# Nanobody Substitutions at the Glutaredoxin Interface

## The starting design and its footprint

The target is glutaredoxin, a small redox enzyme, and the binder is a nanobody of 117 residues. Every complex and every comparison below comes from a structure prediction model; no assay has measured any of this binding. Residues are numbered sequentially along each chain, not by an antibody scheme.

Target sequence: MFRIYGKEGCGSCQKLIMVMELLGKEYDYLILGDDFTEDEFEEKFPNKTLLPQVEYDGKYIGNGNETVQYLKEHRIF

Starting binder sequence: QVQLVESGGGLVQAGGSLRLSCAASGIPIILLSMAWYRQDPGKQRALVARISILGITYYDDSVKGRFTISRDNAKNTVHLQMNSLKPEDTAVYYCNAIDPYKARKYWGQGTQVTVSS

The predicted pose of the binder on its target:
């Protein structure tokens, strides 16, 4: 399962969520302020400044663009 | 404003069934990814079932074959049919919606499900 750490109204978050919906991927969407704090984010993703940040089955994948690239490399179209 | 209102929770004996309903207002559910989450005391909410904007369904392994998520776009309502209930299914169940176009989530108030042995 993908876990997407993002923020309300974030453009890259919007794009990634739509990609997950269109590809039929199982994901959980977490929102800064509601689901995690800035301190929790920094602890989990040291020195990462972009949103979203994404895990797959507990393994770090990357930000939104890196996740789209991961989907291309590790998924059947 | 978007509102989600759950109903259908209650007390049931093990092996029984319940049907949860979530009535949405403020936005057509055809535009939303709809889900049910559960929360146990002292724990974070956990995904139970999701139905995507394309109608693709996902279930937690613990409920597969027993629970069915469905949507009624005409009534703007999502349902969770809960069959073969077990005491470990006891939790507060929350309706959830994700708006992919806005990267927003909405939550209902929750409905208690209690399964007695």
């Amino acid at each position: 399962m993908f876990r997407i750490y993002g923020k309300e109204g974030c453009g890259s978050c919007q794009k990634l969520i739509m990609v997950m919906e269109l590809l039929g991927k199982e994901y959980d969407y977490l929102i800064l302020g509601d689901d995690f704090t800035e301190d929790e984010f920094e602890e989990k993703f040291p020195n990462k400044t972009l949103l979203p940040q994404v895990e797959y089955d507990g393994k770090y994948i990357g930000n939104g663009n890196e996740t789209v690239q991961y989907l291309k490399e590790h998924r059947i179209f | 404003q978007v509102q989600l209102v759950e109903s259908g929770g209650g007390l049931v004996q093990a092996g029984g069934s319940l049907r949860l309903s979530c009535a949405a207002s403020g936005i057509p559910i055809i535009l939303l990814s709809m889900a049910w989450y559960r929360q146990d005391p002292g724990k974070q909410r956990a995904l139970v079932a999701r139905i995507s904007i394309l109608g693709i369904t996902y279930y937690d392994d613990s409920v597969k074959g027993r629970f069915t998520i469905s949507r009624d776009n005409a009534k703007n309502t999502v349902h969770l049919q809960m069959n073969s209930l077990k005491p470990e299914d006891t939790a507060v169940y929350y309706c959830n919606a994700i708006d992919p176009y806005k990267a927003r989530k909405y939550w209902g108030q929750g409905t208690q499900v209690t399964v007695s042995s």

The starting nanobody is predicted to sit across a helix of the target (Cys13 to Leu22), a neighbouring strand (Tyr27 to Ile31) and the loops beside them. From CDR1, binder Ser33 hydrogen-bonds to target Glu21. CDR2 covers the end of the helix and the following loop: binder Ile53 lies against target Met18 and Glu21, Leu54 against Leu22, Ile56 against Gly24 and Tyr58 against Glu26. CDR3 reaches furthest. Binder Ile98 rests on target Tyr27 and Tyr29, Pro100 on Ile17 and Met18, and Ala103 on Cys13 and Gln14, while Arg104 and Lys105 form salt bridges with Glu8 and Asp35. This design is the first incumbent.

## The CDR3 tip and the edge of CDR2

The first mutant carries Y58R in CDR2 and R104V in CDR3. The pair is predicted to be neutral, so the incumbent stays. Binder Arg58 keeps its contact with target Glu26 and adds a side-chain hydrogen bond to the backbone of Gly24. Val104 still touches target Glu8 but gives up the salt bridge. A polar contact gained may offset the one lost, though the pair cannot show each share.

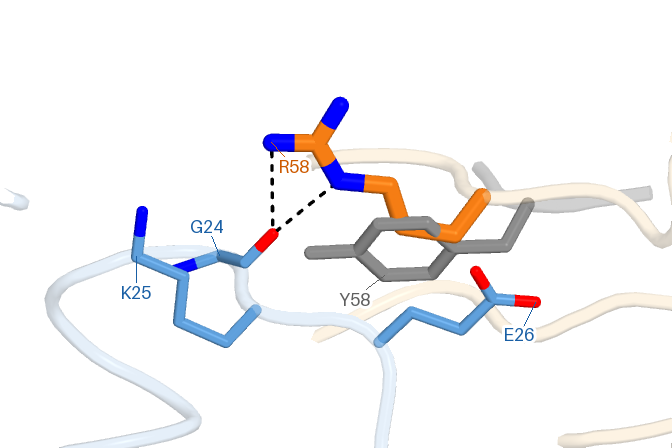
Close-up of Y58R, with the old side chain in gray, the new one in orange and target residues Gly24, Lys25 and Glu26 in blue. Dashes in these pictures mark polar contacts in a single prediction; the text follows the consensus of the predictions, so the two can differ.

The next mutant makes a single substitution, R104A. It outperforms the incumbent in silico and replaces it. Binder Arg104 both contacts target Glu8 and pairs with its charge; Ala104 keeps only a small contact there. The salt bridge seems to be worth little at this position, perhaps because a long, flexible side chain is costly to hold in place.

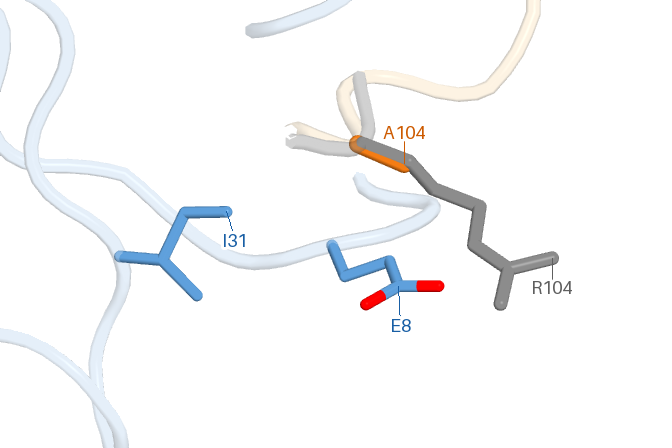
Close-up of R104A, with target residues Glu8 and Ile31.

## CDR2 positions 50, 54 and 58, with CDR3 position 101

L54D and Y101F are made together on the new incumbent. The mutant is predicted to bind far more weakly and is set aside. In the incumbent, binder Leu54 covers target Leu22, while Tyr101 touches Met18 and hydrogen-bonds to Gln14 through its backbone. In the mutant the whole nanobody is placed differently: Asp54 pairs with target Lys25, and Phe101 lies among Leu23, Leu71, Lys72 and Arg75. A charged aspartate may suit the original greasy contact poorly, but the two substitutions are not separated.

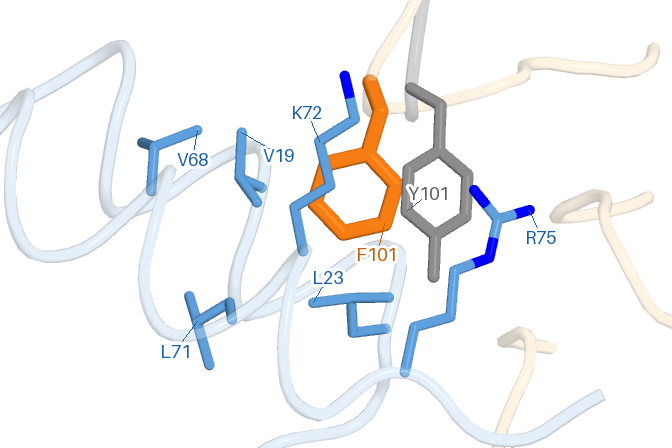
Close-up of Y101F, with the old binder laid onto the new pose and target residues Val19, Leu23, Val68, Leu71, Lys72 and Arg75.

Y58H is tried alone. Its predicted effect is neutral, and the incumbent remains. Binder Tyr58 lies against target Lys25 and Glu26 and its side chain hydrogen-bonds to the backbone of Tyr27. His58 keeps both neighbours and hydrogen-bonds to the backbone of Gly24 instead. One polar contact appears to stand in for another, even though binder Ile53 loses its touch on target Met18.

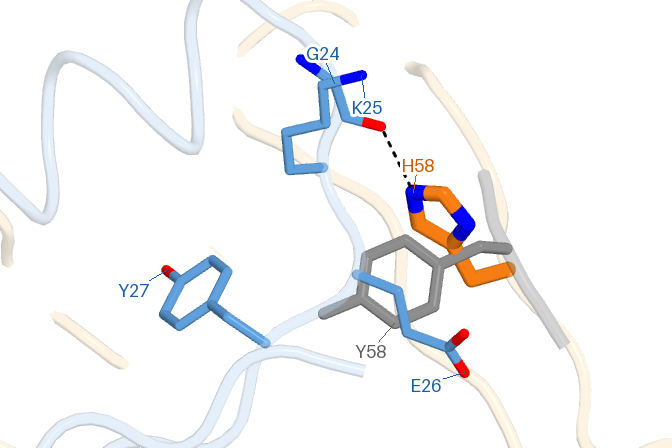
Close-up of Y58H, with target residues Gly24, Lys25, Glu26 and Tyr27.

R50M and Y101W form the next mutant, which underperforms the incumbent in silico and is not kept. Binder Arg50 rests on target Tyr27; Met50 does too, and also reaches Glu26. Trp101 retains both the backbone hydrogen bond to target Gln14 and the contact with Met18. The one listed loss is between binder Ile53 and target Met18. These contacts do not clearly explain the drop, nor show which substitution causes it.

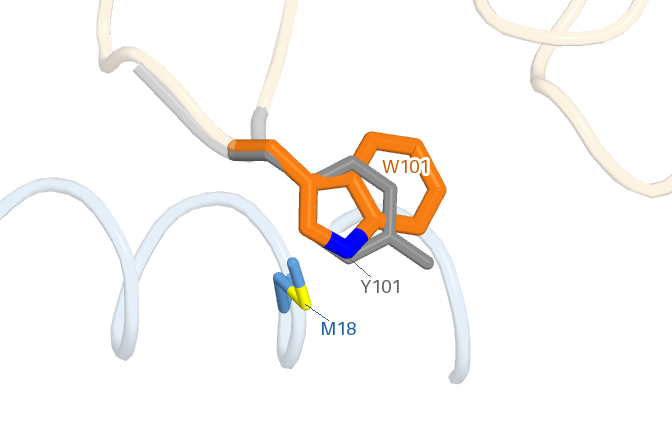
Close-up of Y101W, with target residue Met18.

## Ser33 in CDR1

S33Q is combined with A104M. The predicted effect is strongly negative, and the incumbent stands. Binder Ser33 hydrogen-bonds to target Glu21, and Ala104 makes a small contact with Glu8. For the mutant, the model settles on no reliable placement, so its new contacts cannot be read. Both side chains become much larger, which may be hard to fit, but the pair leaves the blame open.

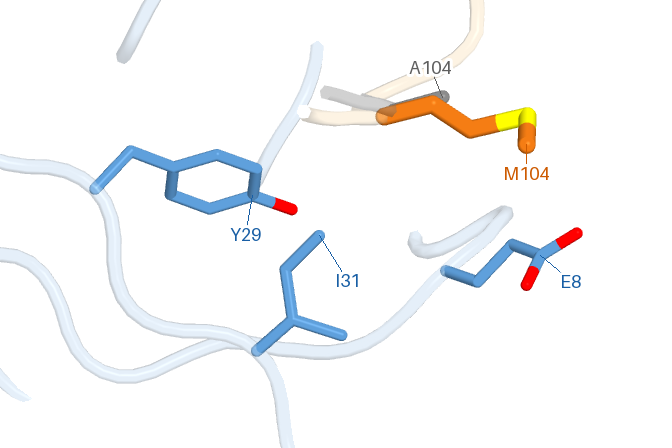
Close-up of A104M, with target residues Glu8, Tyr29 and Ile31.

S33M then tests position 33 alone. It is predicted to be highly deleterious, and the incumbent is unchanged. Again the placement is too uncertain to interpret. Here the effect belongs to one residue: methionine's side chain cannot make the hydrogen bond that binder Ser33 offers target Glu21, which is a plausible reason for the loss.

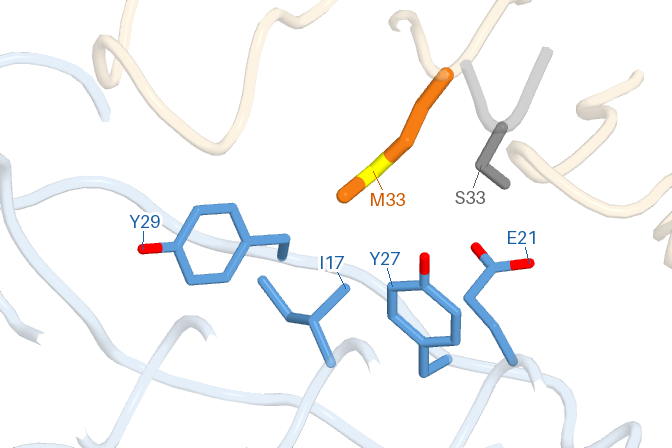
Close-up of S33M, with target residues Ile17, Glu21, Tyr27 and Tyr29.

## Positions 58 and 101 together

Y58H returns, now joined by Y101S. This mutant is predicted to bind better than the incumbent and takes its place. Binder His58 keeps target Glu26 but no longer contacts Lys25 or hydrogen-bonds to the backbone of Tyr27. Ser101 leaves target Met18 yet keeps its backbone hydrogen bond to Gln14, and binder Ile53 also loses Met18. Since Y58H alone is neutral on the same background, the gain probably depends on Y101S, by itself or in combination. A small polar side chain may suit a position whose lasting contact comes from the backbone.

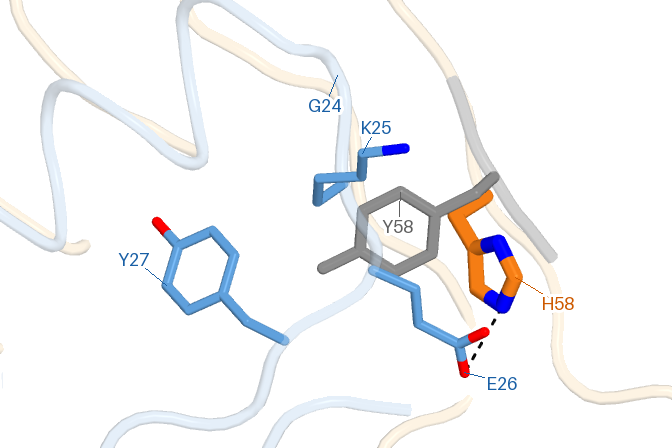
Close-up of Y58H, with target residues Gly24, Lys25, Glu26 and Tyr27.

## Core and rim contacts of the three loops

R50Y and I98V are introduced as a pair. The mutant is predicted to bind much worse, leaving the incumbent in place. Binder Tyr50 exchanges Arg50's contact with target Tyr27 for a hydrogen bond to Glu21. Val98 only grazes target Ile17, Tyr27 and Tyr29, where Ile98 rests firmly on the two tyrosines. The shorter valine probably fills this spot less well, although R50Y may share the blame.

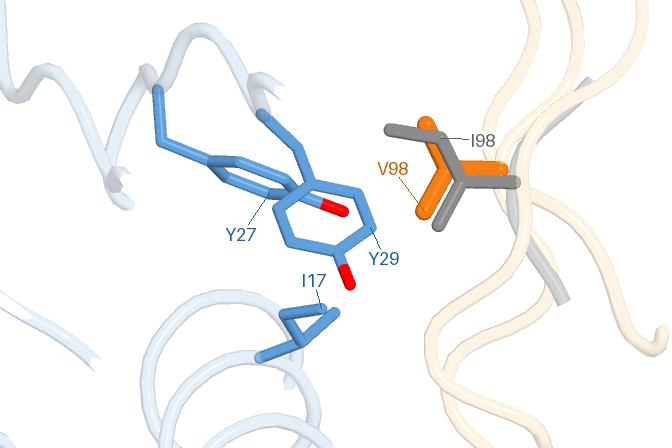
Close-up of I98V, with target residues Ile17, Tyr27 and Tyr29.

S33R and S101A come next. Together they perform about as well as the incumbent in silico, which is retained. Binder Arg33 lies against target Glu21 in place of the serine's hydrogen bond, while Ala101 keeps the backbone bond to Gln14. Elsewhere, binder Arg50 gains a salt bridge with target Glu26, but Tyr37 loses Asp28, Ile56 loses Gly24 and Lys105 loses its packing against Tyr29. These gains and losses may roughly cancel.

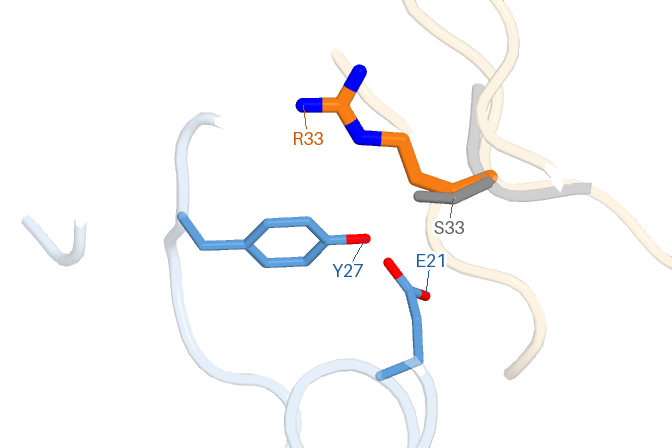
Close-up of S33R, with target residues Glu21 and Tyr27.

A103V and K105N alter the far end of CDR3. The mutant is predicted to bind far more weakly than the incumbent and is dropped. Binder Ala103 nestles against target Cys13, Gln14 and Tyr29, with a backbone hydrogen bond to Tyr29. Lys105 contacts Tyr29 and Ile31, hydrogen-bonds to the backbone of Tyr29 and pairs with Asp35. The mutant has no dependable placement. Uncharged asparagine cannot keep the salt bridge, a likely part of the loss, but the effect of A103V is not isolated.

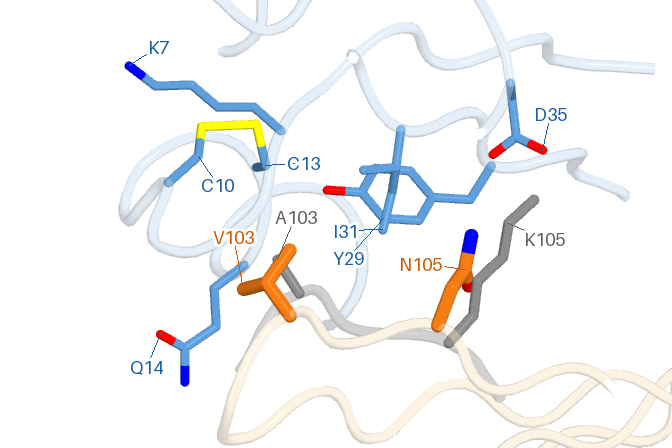
Close-up of A103V and K105N, with target residues Lys7, Cys10, Cys13, Gln14, Tyr29, Ile31 and Asp35.

S52L and I53L change adjacent CDR2 residues. The pair is predicted to be beneficial and becomes the incumbent. Binder Ser52 scarcely meets target Glu21, whereas Leu52 covers both Glu21 and Gly24. Leu53 keeps the backbone hydrogen bond to Glu21 and adds contact with Met18 and Glu21. Binder His58 also gains a side-chain hydrogen bond to the backbone of target Glu26. Greater nonpolar coverage is a reasonable explanation, shared between the two leucines.

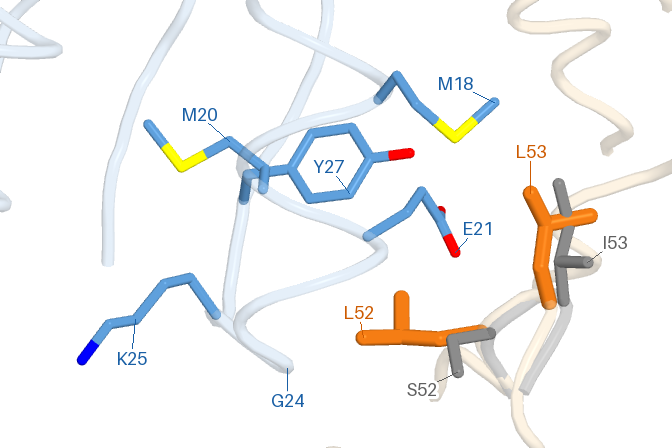
Close-up of S52L and I53L, with target residues Met18, Met20, Glu21, Gly24, Lys25 and Tyr27.

## CDR3 position 101 and the leucine-rich CDR2

S101Q is made alone, and its predicted effect is neutral; the incumbent stays. The backbone hydrogen bond from binder residue 101 to target Gln14 persists, and the longer side chain finds no contact of its own. That fits a position where the side chain matters little as long as it remains polar or small.

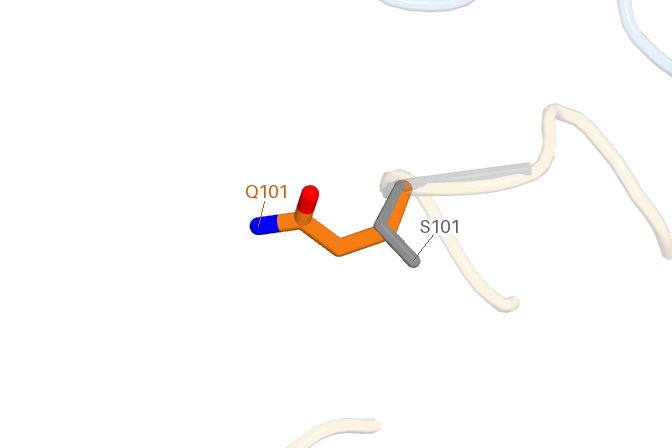
Close-up of S101Q, where no target residue is close enough to be drawn.

L52S and H58D are combined. The mutant is predicted to bind more weakly, and the incumbent is kept. Binder Ser52 falls back to a marginal touch on target Glu21. Asp58 loses the hydrogen bonds to the backbones of Gly24 and Glu26 and places a negative charge near acidic Glu26. Binder Arg50 gains a salt bridge with target Glu21, but Tyr37 loses Asp28 and Ile98 loses Tyr29. Charge repulsion probably contributes, alongside the lost leucine contact.

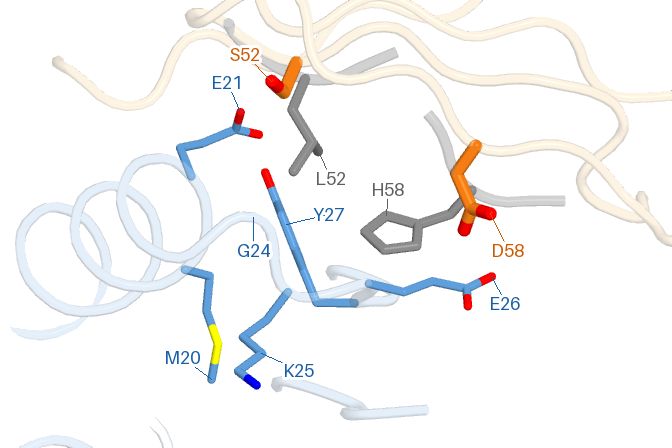
Close-up of H58D and L52S, with target residues Met20, Glu21, Gly24, Lys25, Glu26 and Tyr27.

L52G and I98F follow. In silico the mutant falls far short of the incumbent, which remains. Binder Leu52 covers target Glu21 and Gly24, and Ile98 rests on Tyr27 and Tyr29; the mutant's own arrangement is too uncertain to read. Glycine has no side chain with which to replace leucine's coverage, but the larger phenylalanine may be equally responsible.

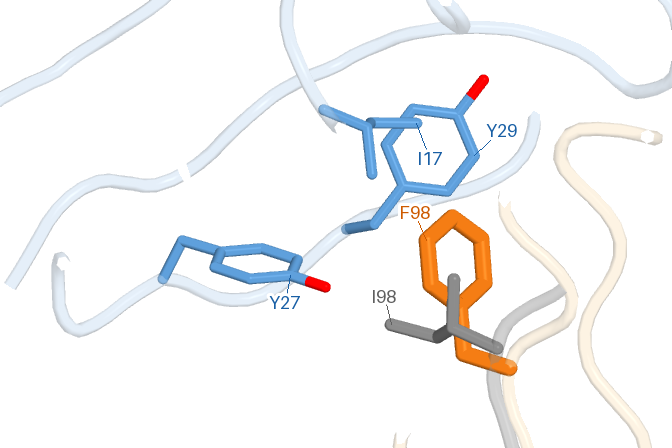
Close-up of I98F, with target residues Ile17, Tyr27 and Tyr29.

H58L and I98W are paired next. The predicted effect is strongly negative, so the incumbent is unchanged. Leucine's side chain cannot form the hydrogen bonds that binder His58 makes to the backbones of target Gly24 and Glu26, and tryptophan is much bulkier than the isoleucine facing Tyr27 and Tyr29. Either could matter; without a trustworthy placement, the contacts cannot decide.

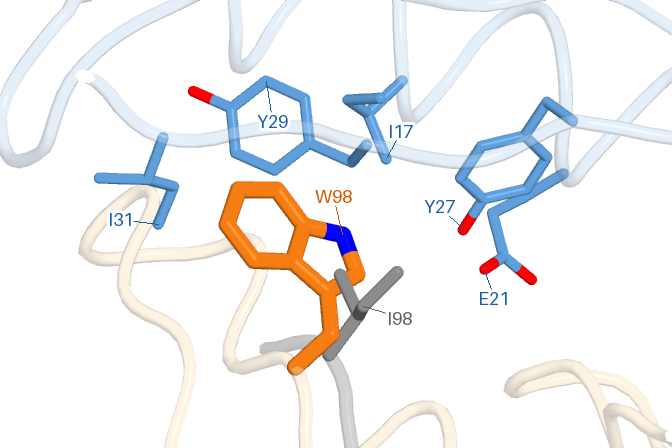
Close-up of I98W, with target residues Ile17, Glu21, Tyr27, Tyr29 and Ile31.

L54N changes one CDR2 residue. It is predicted to be neutral, and the incumbent holds. Binder Leu54 rests on target Leu22; Asn54 instead hydrogen-bonds through its side chain to the backbone of Glu21. A polar contact seems able to compensate for the nonpolar one.

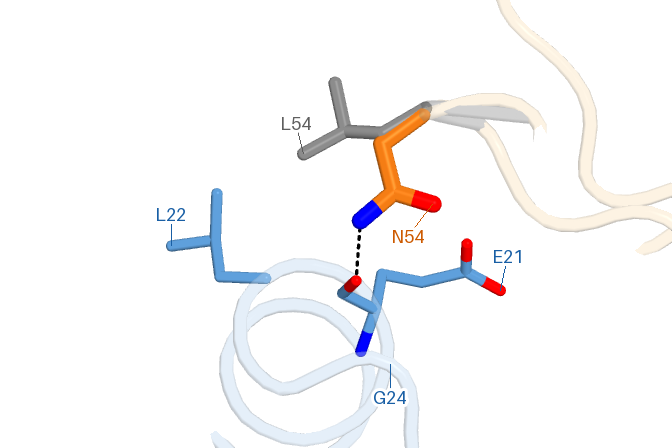
Close-up of L54N, with target residues Glu21, Leu22 and Gly24.

## The best design and what this target wants

The best design therefore combines S52L, I53L, Y58H, Y101S and R104A, and is predicted to bind far better than the starting nanobody.

Best binder sequence: QVQLVESGGGLVQAGGSLRLSCAASGIPIILLSMAWYRQDPGKQRALVARILLLGITHYDDSVKGRFTISRDNAKNTVHLQMNSLKPEDTAVYYCNAIDPSKAAKYWGQGTQVTVSS

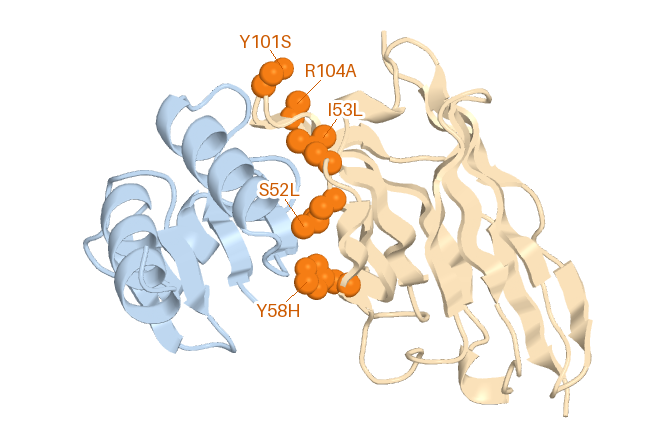
The whole final complex, with the target in pale blue, the binder in pale orange and the side chains that differ from the start as orange spheres.

The predictions favor a nonpolar CDR2 surface over the target's helix end, with leucine at binder positions 52 and 53 near Met18, Glu21 and Gly24. Position 54 accepts leucine or asparagine; aspartate appears only in a poor pair. At position 58, histidine or tyrosine serves well beside target Gly24 to Tyr27, whereas an acidic side chain near Glu26 looks unwise.

Serine at position 33 suits target Glu21, and methionine there is strongly disfavored. Arginine is tolerated alongside S101A. Isoleucine at position 98 is the safest choice against Tyr27 and Tyr29: valine, phenylalanine and tryptophan all occur in much weaker mutants, though never alone. Arg50 likewise merits keeping, with the same caution.

In CDR3, position 101 works through its backbone bond to target Gln14 and accepts serine, alanine or glutamine; the large aromatics tried there offer no predicted advantage. Alanine is preferred to arginine at position 104, despite the lost salt bridge with Glu8. Ala103 and Lys105 are best left together, since changing both is predicted to be costly and lysine answers Asp35 with the opposite charge.